# Minibinder mutations at a helical surface of Eco47II

The target is the restriction endonuclease Eco47II, or possibly a single domain of it. The site is a largely hydrophobic surface formed by several helices, bordered by a loop and by charged side chains.

Target sequence: MNDNKYLTFITDEHLLYCISNLHSAYLKARSNVTKKNFYSNKVDTIKLTFDAKFNDIDEENLIQAEILRQIDKSFNNSIGTFHEQILGGIDGFEIGNLSGFDVKAADDTLFADIKNKHNTMNSSSAESLFQKLARYADNYKQAKCYWVQILAKGSFNERWTGEINGKEYSHSRVFKISGDQFYALLTGQEDALYQLYKVLPLAIENYLSSLNQQVASTKNSALDEIKSETIVSERSILDQITVENYGYYFGFDKL

Starting sequence of the 65-residue minibinder: ESPYRREARRQLAEQQARLRELLRQLREALRAGGPEGEAKIEWLEPRIFFTNIMIFFLKFWLRNN

A model of the two together, with the target as the first chain:
């Protein structure tokens, strides 16, 4: 019995820590918005105007849409890391960087590599993963080894068998497992993944509110740079962006 | 339909409504500008980010369950 407010299978402190890491990934992605990146994503003013008019997007929301779009490419890695960290906080399990696995049981009865997509790896990567899992299962006779598909379509827990890279592979203790069933396996609670998603909105808001909304020294440097250039050039912000990105085209240098 | 699916759909609708409200507040903060507008944007941005993540999680769960 524990007195945790959010979940029974990890501590409140661990859950909030995992949320803080996801927040740090957001802050890092935002800080990577530079003058160069801002122009490459904001300077297609014809496309932005077209999108706003033909997709019912208010022009005032364009900045937020572009920020979220710019951080999108790191999204899957952040999701995978979040799940690894959550699962590594379950009693008896740990993040296994030194072992070469994403999660392992402390007593060496389970080794898992976590993937954040349903889609299969290419044949070479899948063969290497199977061989690694099989090698560990052979070395640890009591271990079950898992290819965890956190974002896979469907719900499954079954032996990983079949043809990979033209060769037939099978091992009695090598499995493929969906995210929901892996959470259930590690926690002993069939609905563990659902319980996590149910509580996350509250835990996230409590985390964000606890930061006291301190003014971070991190600024929107791309916007500040553009404003500074506009002041010096005496052009409007939109005209300055156009000049910086299209000034070498015929006629645009006269804006 | 299972009770888990019904509840997940309700939660998805809540997160989608929260996202719309957060974006409305972002538009107002952008219009207001100045130190107060900038402070509101700083408050809104991580909440918008996490709300989008929650929508992704719930849509994914519903597709798989």
């Amino acid at each position: 019995m524990n007195d945790n407010k959010y979940l029974t299978f990890i501590t409140d402190e661990h859950l909030l820590y995992c949320i803080s890491n996801l927040h740090s990934a957001y802050l890092k992605a935002r800080s990577n918005v530079t003058k160069k990146n801002f122009y490459s994503n904001k300077v297609d003013t014809i496309k932005l105007t077209f999108d706003a008019k033909f997709n019912d997007i208010d022009e005032e929301n364009l900045i937020q849409a572009e920020i979220l779009r710019q951080i999108d490419k790191s999204f899957n890695n952040s999701i995978g890391t979040f799940h690894e960290q959550i699962l590594g906080g379950i009693d008896g399990f740990e993040i296994g960087n030194l072992s070469g696995f994403d999660v392992k049981a402390a007593d060496d009865t389970l080794f898992a590599d976590i993937k954040n997509k349903h889609n299969t790896m290419n044949s070479s990567s899948a063969e290497s993963l199977f061989q690694k899992l099989a090698r560990y299962a052979d070395n640890y006779k009591q271990a079950k080894c898992y290819w965890v598909q956190i974002l896979a379509k469907g719900s499954f827990n079954e032996r990983w068998t079949g043809e990979i890279n033209g060769k037939e592979y099978s091992h009695s203790r090598v499995f493929k497992i969906s995210g929901d069933q892996f959470y259930a396996l590690l926690t002993g609670q069939e609905d563990a993944l659902y319980q996590l998603y149910k509580v996350l909105p509250l835990a996230i808001e409590n985390y964000l509110s606890s930061l006291n909304q301190q003014v971070a020294s991190t600024k929107n440097s791309a916007l500040d740079e553009i404003k500074s250039e506009t002041i010096v050039s005496e052009r409007s912000i939109l005209d300055q962006i156009t000049v910086e990105n299209y000034g070498y085209y015929f006629g645009f240098d006269k804006l | 339909e299972s009770p888990y699916r019904r509840e997940a759909r309700r939660q998805l609708a809540e997160q989608q409504a929260r996202l719309r409200e957060l974006l409305r507040q972002l538009r107002e903060a952008l219009r207001a500008g100045g130190p107060e507008g900038e402070a509101k944007i700083e408050w809104l941005e991580p909440r918008i980010f996490f709300t989008n993540i929650m929508i992704f999680f719930l849509k994914f769960w519903l597709r798989n369950n």

In the starting model, binder helix 2 lies across target residues L22, Y26, F75, I79, Y197 and I204, with its C-terminal end beside the target's I150–S155 loop. Binder helix 1 meets the target at D191, Y194 and E205, among other residues.

All structures and binding effects described here are computed predictions, not measurements. Each mutant is made from, and compared with, the incumbent, meaning the best design so far.

## 1. F49I

F49I, in helix 2, is predicted to diminish binding sharply and is dropped. Isoleucine keeps the phenylalanine's contact with target Y26 and adds I71 and F75. However, binder F50, I53 and M54 lose touch with target I19, L22 and I204, respectively. Replacing a flat ring with a β-branched side chain may disturb how the rest of the helix sits.

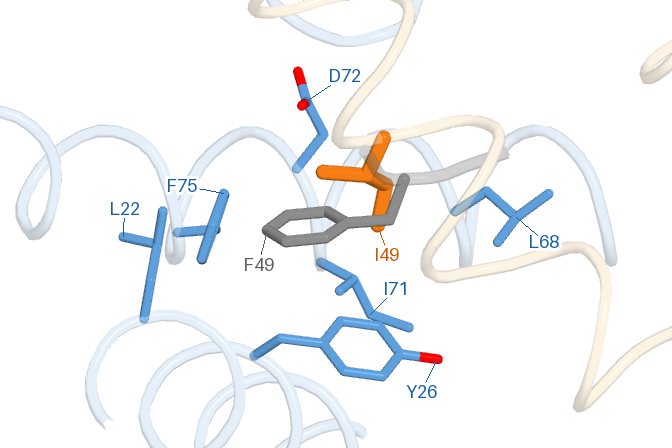
F49I, with the old side chain in gray, the new one in orange, and target residues including Y26, I71 and F75 in blue. In every panel, a dashed line is a polar contact in that particular model; the text counts only contacts that most of the models share.

## 2. N64R

A large predicted loss of binding follows N64R, at the end of helix 2, so the incumbent stands. Asparagine hydrogen-bonds to the backbone of target A152 and G154. Arginine gives up those bonds for a salt bridge to target D180, and binder F56 and F60 also lose contacts with the loop. An amide probably suits this stretch of backbone better than a long, charged side chain.

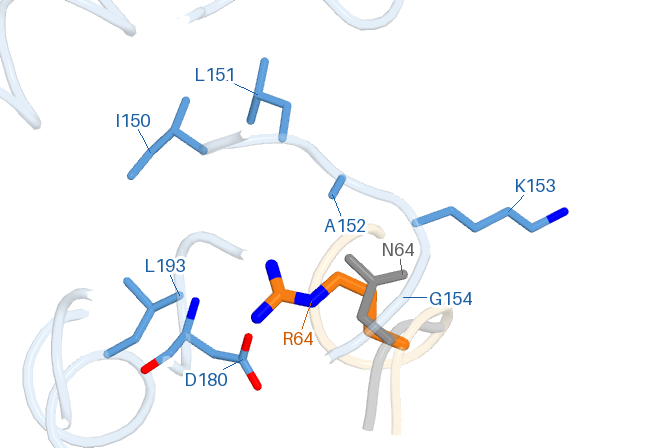
N64R beside target residues I150–G154 and D180.

## 3. N65H

N65H, at the binder's C-terminus, is predicted to boost binding, and this mutant becomes the incumbent. Asparagine only grazes target D180, whereas histidine rests against it and forms a hydrogen bond. That polar contact may help secure the tail, although the binder also shifts on the target, so the gain need not be purely local.

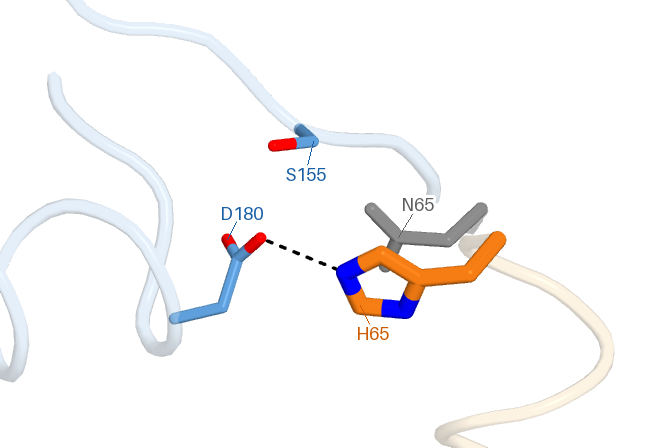
N65H with target S155 and D180.

## 4. N64Q

N64Q leaves predicted binding about level and is not adopted here. Glutamine preserves the hydrogen bonds to the backbone of target A152 and G154 and adds one to D180 as the binder repositions. Compared with arginine, this suggests that the site accepts a longer side chain if it can still bond to the loop.

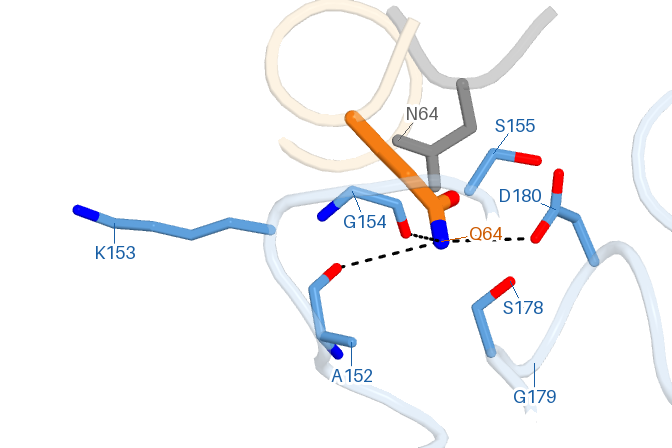
N64Q among target A152–S155 and S178–D180.

## 5. E7K, Q15M and R47H

Together, E7K and Q15M in helix 1 and R47H in helix 2 are predicted to diminish binding greatly, and none is kept. In the incumbent, E7 and Q15 merely brush target Y194 and P201, while R47 forms a salt bridge with target E205 and leans on L208. Losing that bridge is a plausible cause, but the mutant cannot be placed reliably on the target, and the three effects cannot be separated.

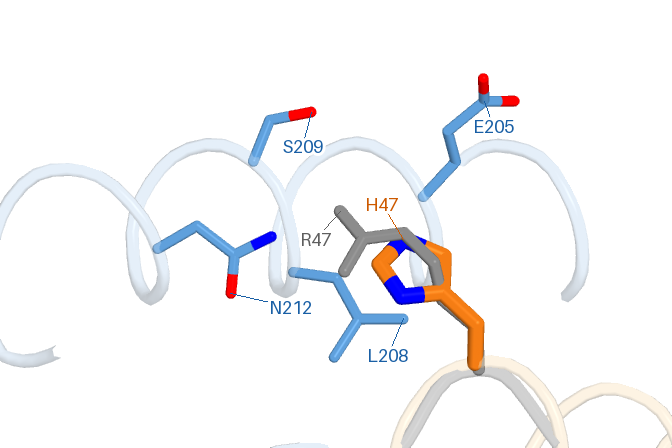
R47H with target E205, L208, S209 and N212.

## 6. F57R

Predicted binding falls steeply with F57R, which is rejected. This helix 2 phenylalanine sits in a hydrophobic pocket made by target I79, F82, Y197 and L200. Arginine leaves those residues for target L151, the binder moves, and its Y4 loses a hydrogen bond to target D191. The pocket probably cannot accommodate a charge, and new contacts elsewhere do not make up the loss.

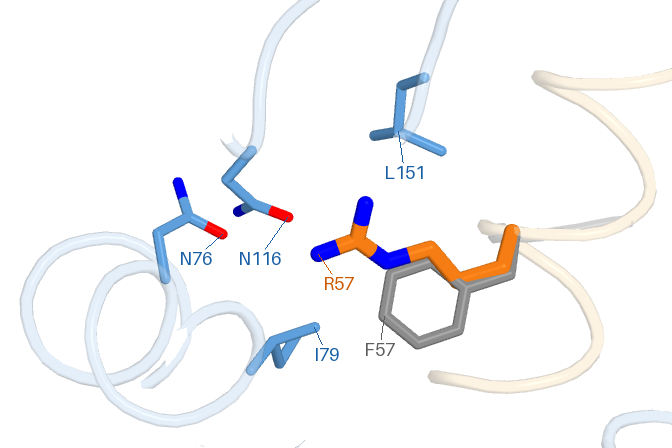
F57R near target N76, I79, N116 and L151, with the old binder laid onto the new pose.

## 7. H65Y

H65Y is predicted to diminish binding, so histidine stays at the C-terminus. Tyrosine still hydrogen-bonds to the side chain of target D180, adds a bond to its backbone, and reaches S155 and L193. These contacts do not explain the loss, and they show that a busier interface need not be a more favorable one.

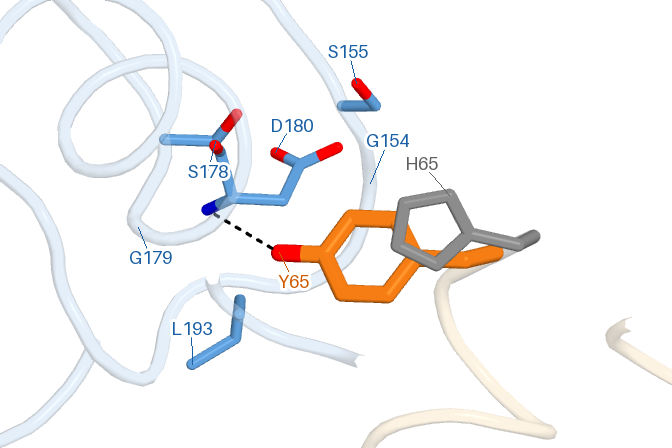
H65Y with target residues including S155, D180 and L193.

## 8. F60S

F60S, late in helix 2, brings a predicted boost in binding and is carried forward alongside N65H. Phenylalanine lies against target L151 and A152, while serine only skims L151. The contacts alone do not account for the gain. One possibility is that a small polar residue fits beside the target loop more comfortably than a bulky ring.

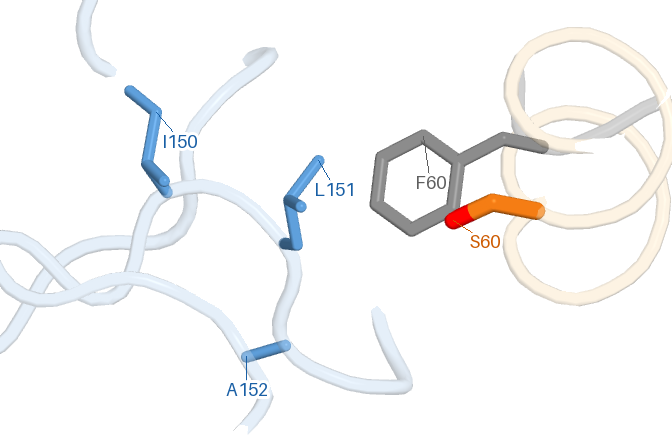
F60S next to target I150, L151 and A152.

## 9. F50Y

With F50Y, in helix 2, binding is predicted to diminish, and the incumbent is unchanged. Phenylalanine nestles among target I19, L22, H23, I204 and L208. Tyrosine gains a hydrogen bond to H23 but loses I19. The binder also shifts, separating its M54, F56 and F57 from target I204, F75 and F82, respectively. The hydroxyl seems to fit this mostly nonpolar pocket only at the expense of nearby packing.

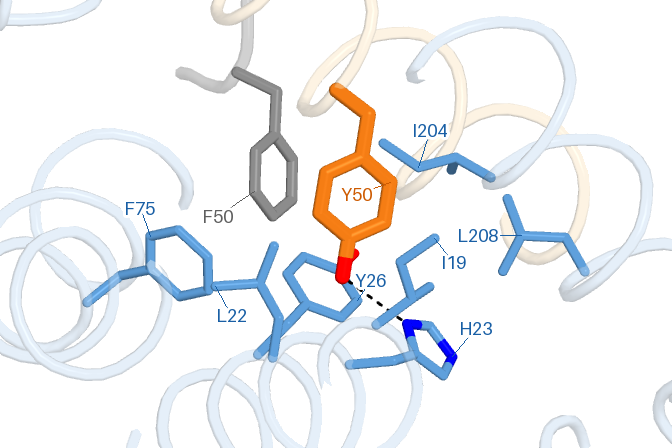
F50Y amid target residues including I19, L22, H23 and I204.

## 10. L30V

L30V, in helix 1, makes little difference to predicted binding and is set aside. Leucine has no consistent target partner in the incumbent, while valine meets target V243 in an altered pose. Contact with target F75 also passes from binder F56 to F49. These rearrangements appear to offer no net benefit.

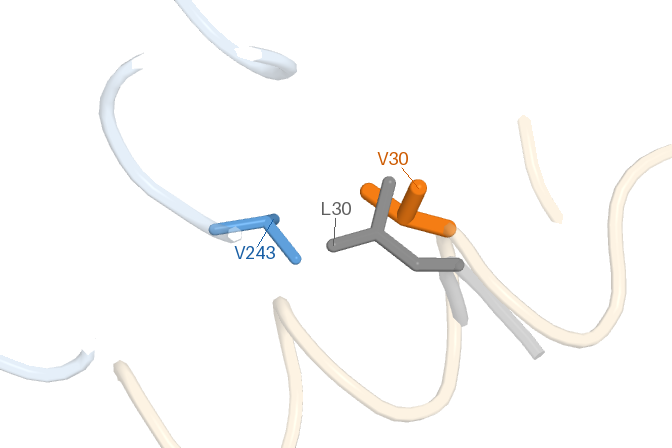
L30V and target V243, with the old binder superimposed on the new pose.

## 11. Q11M, N64Q and H65N

The combination of Q11M, N64Q and H65N is predicted to boost binding and becomes the incumbent, retaining F60S. In helix 1, methionine keeps the glutamine's contact with target K198 and adds Y194, whose ring suits a nonpolar neighbor.

The binder also resettles at the loop. Where N64 bonded to the backbone of target A152 and G154, binder Q64 bonds to that of I150, A152 and D180. Main-chain hydrogen bonds join binder Q64 to target S155 and binder R63 to target G154, while the restored N65 gives up histidine's bond to target D180.

This network could underlie the gain, but no single mutation can take the credit. N64Q alone is neutral in mutant 4, and H65N reverses an earlier improvement, so their effects may depend on context.

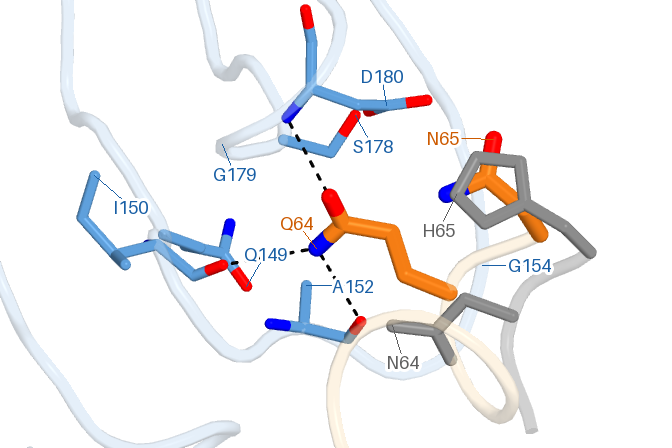
N64Q and H65N with target residues including I150, A152, G154 and D180.

## 12. L30K

Predicted binding holds roughly steady with L30K, and leucine is retained. In this incumbent, the leucine touches target N61. Lysine instead makes only glancing contact with target D239 as the binder moves. Taken with L30V, this suggests that position 30 contributes little to the interface.

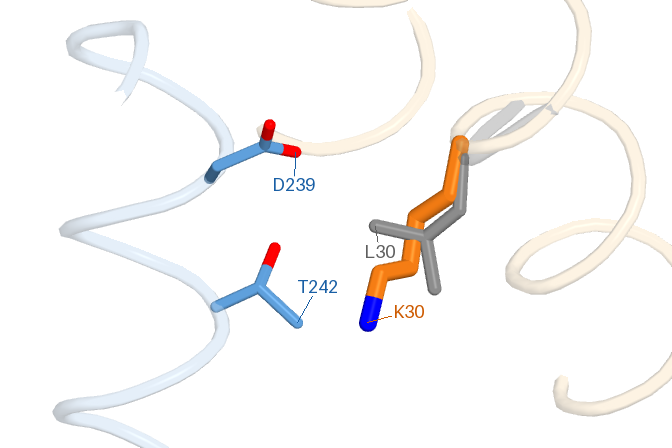
L30K near target D239 and T242, with the old binder overlaid on the new pose.

## 13. E7A

E7A, in helix 1, is predicted to be about neutral for binding and is not taken up. Glutamate has only marginal contact with target Y194, whereas alanine sits against it. The negative charge appears dispensable, and a methyl group probably buries too little surface to help.

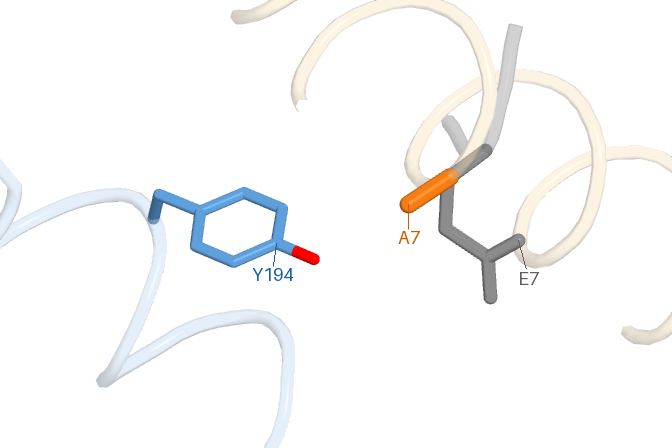
E7A beside target Y194.

## 14. R9K

No appreciable change in binding is predicted for R9K, so arginine remains. Neither side chain at this helix 1 position makes lasting contact with the target. Both are positively charged, so the swap would be expected to leave the binder's surface much the same.

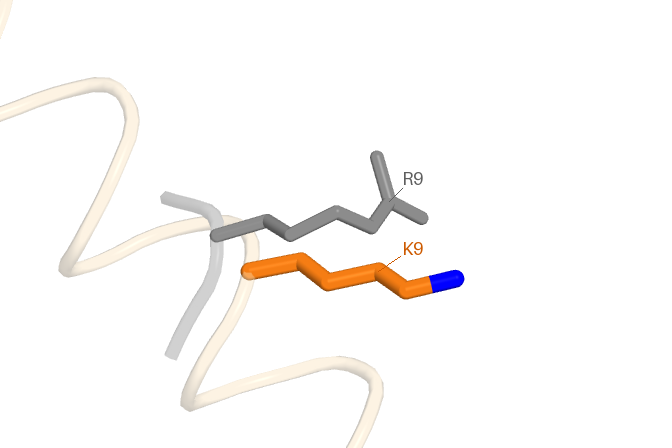
R9K, with no target residue near enough to be drawn.

## 15. Y4N, F50I and F56M

Combining Y4N in helix 1 with F50I and F56M in helix 2 is predicted to diminish binding severely, and the mutant is discarded. Binder N4 lacks the tyrosine's hydrogen bond to target D191, and M56 keeps target I79 but loses L151. Binder I50 retains only target I204, giving up I19, L22, H23 and L208. An underfilled pocket at position 50 is a likely contributor, though three aromatic rings disappear at once and their effects are not isolated.

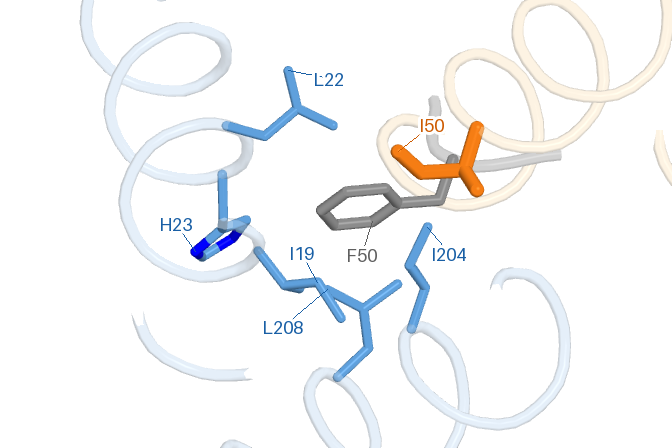
F50I with target I19, L22, H23, I204 and L208.

## 16. Y4Q, R27A and E45L

Y4Q, R27A and E45L together leave predicted binding much as it was, and none is carried forward. In helix 1, glutamine preserves the hydrogen bond to target D191, and position 27 has little target contact either way. In helix 2, L45 rests on target Y26 but loses glutamate's hydrogen bonds to target Y26 and Q64 and its salt bridge to target R30. Binder E42 takes over that bridge, which may cushion the change.

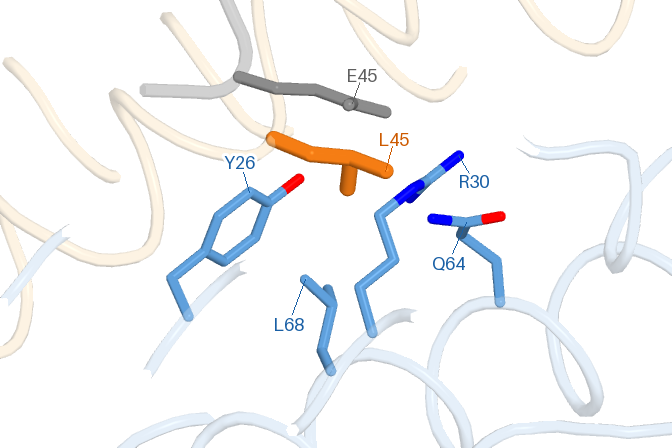
E45L with target Y26, R30, Q64 and L68.

## 17. N52R

N52R, in helix 2, is predicted neither to boost nor to diminish binding noticeably, so the incumbent stays. Asparagine has no regular partner on the target, while arginine forms a salt bridge with target D72. The cost of shedding water and immobilizing a long side chain may cancel the attraction.

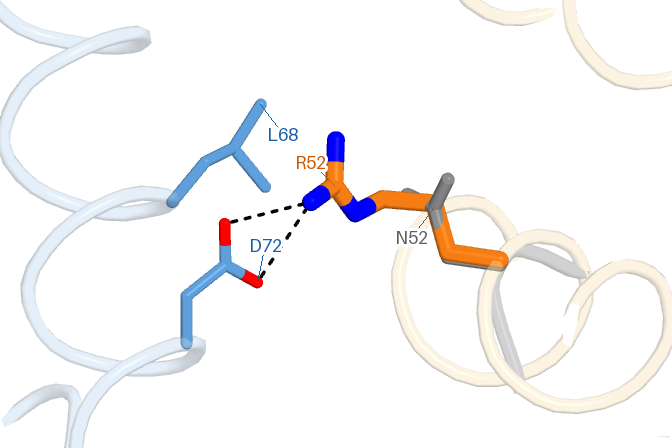
N52R near target L68 and D72, with the old binder laid onto the new pose.

## 18. E7N

E7N leaves predicted binding essentially unchanged and is not kept. Asparagine turns glutamate's faint contact with target Y194 into a hydrogen bond. Since alanine fares similarly, the exact way position 7 meets this tyrosine seems to matter little.

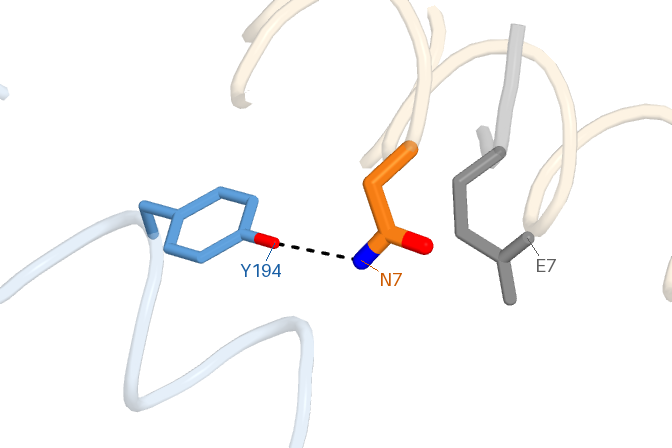
E7N beside target Y194.

## The resulting design

Mutant 11 is the best overall, with predicted binding far above that of the start. It differs from the start by Q11M, F60S and N64Q, with position 65 back to asparagine, and its interface is modelled with confidence.

Final sequence: ESPYRREARRMLAEQQARLRELLRQLREALRAGGPEGEAKIEWLEPRIFFTNIMIFFLKSWLRQN

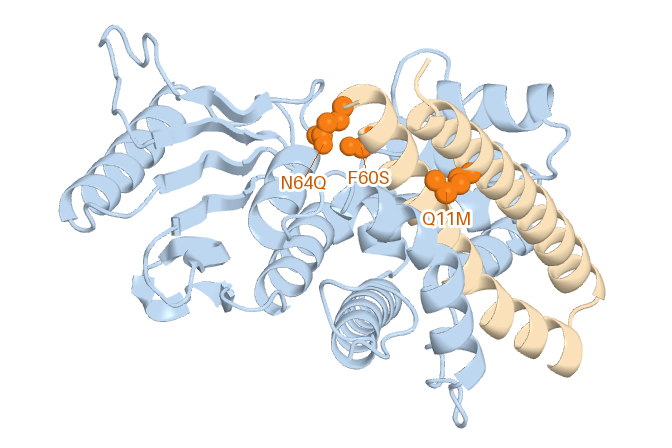
The whole final complex, with the target in pale blue, the binder in pale orange, and side chains that differ from the start as orange spheres.

## What this target wants from a binder

The predictions favor an aromatic, nonpolar face on helix 2. Binder F49 lies against target L22 and Y26, F50 fills the pocket around target I19, H23 and I204, and F57 occupies the one around target I79, F82 and Y197. Binder I53, M54, F56 and W61 extend this surface. At position 60, beside the target loop, serine is preferred to phenylalanine.

Polar contacts frame that face. The predictions favor an amide at binder position 64 that can hydrogen-bond to the loop's backbone. The best design also has M11 against target Y194 and K198, a hydrogen bond from Y4 to target D191, and salt bridges from R18 and R47 to target E205, though none of these is tested alone.

Binder positions 7, 9, 30 and 52 tolerate the single mutations tried, without predicted gain. The substitutions to avoid are isoleucine at 49, tyrosine at 50 or 65, arginine at 57 or 64, and probably a smaller side chain at 50.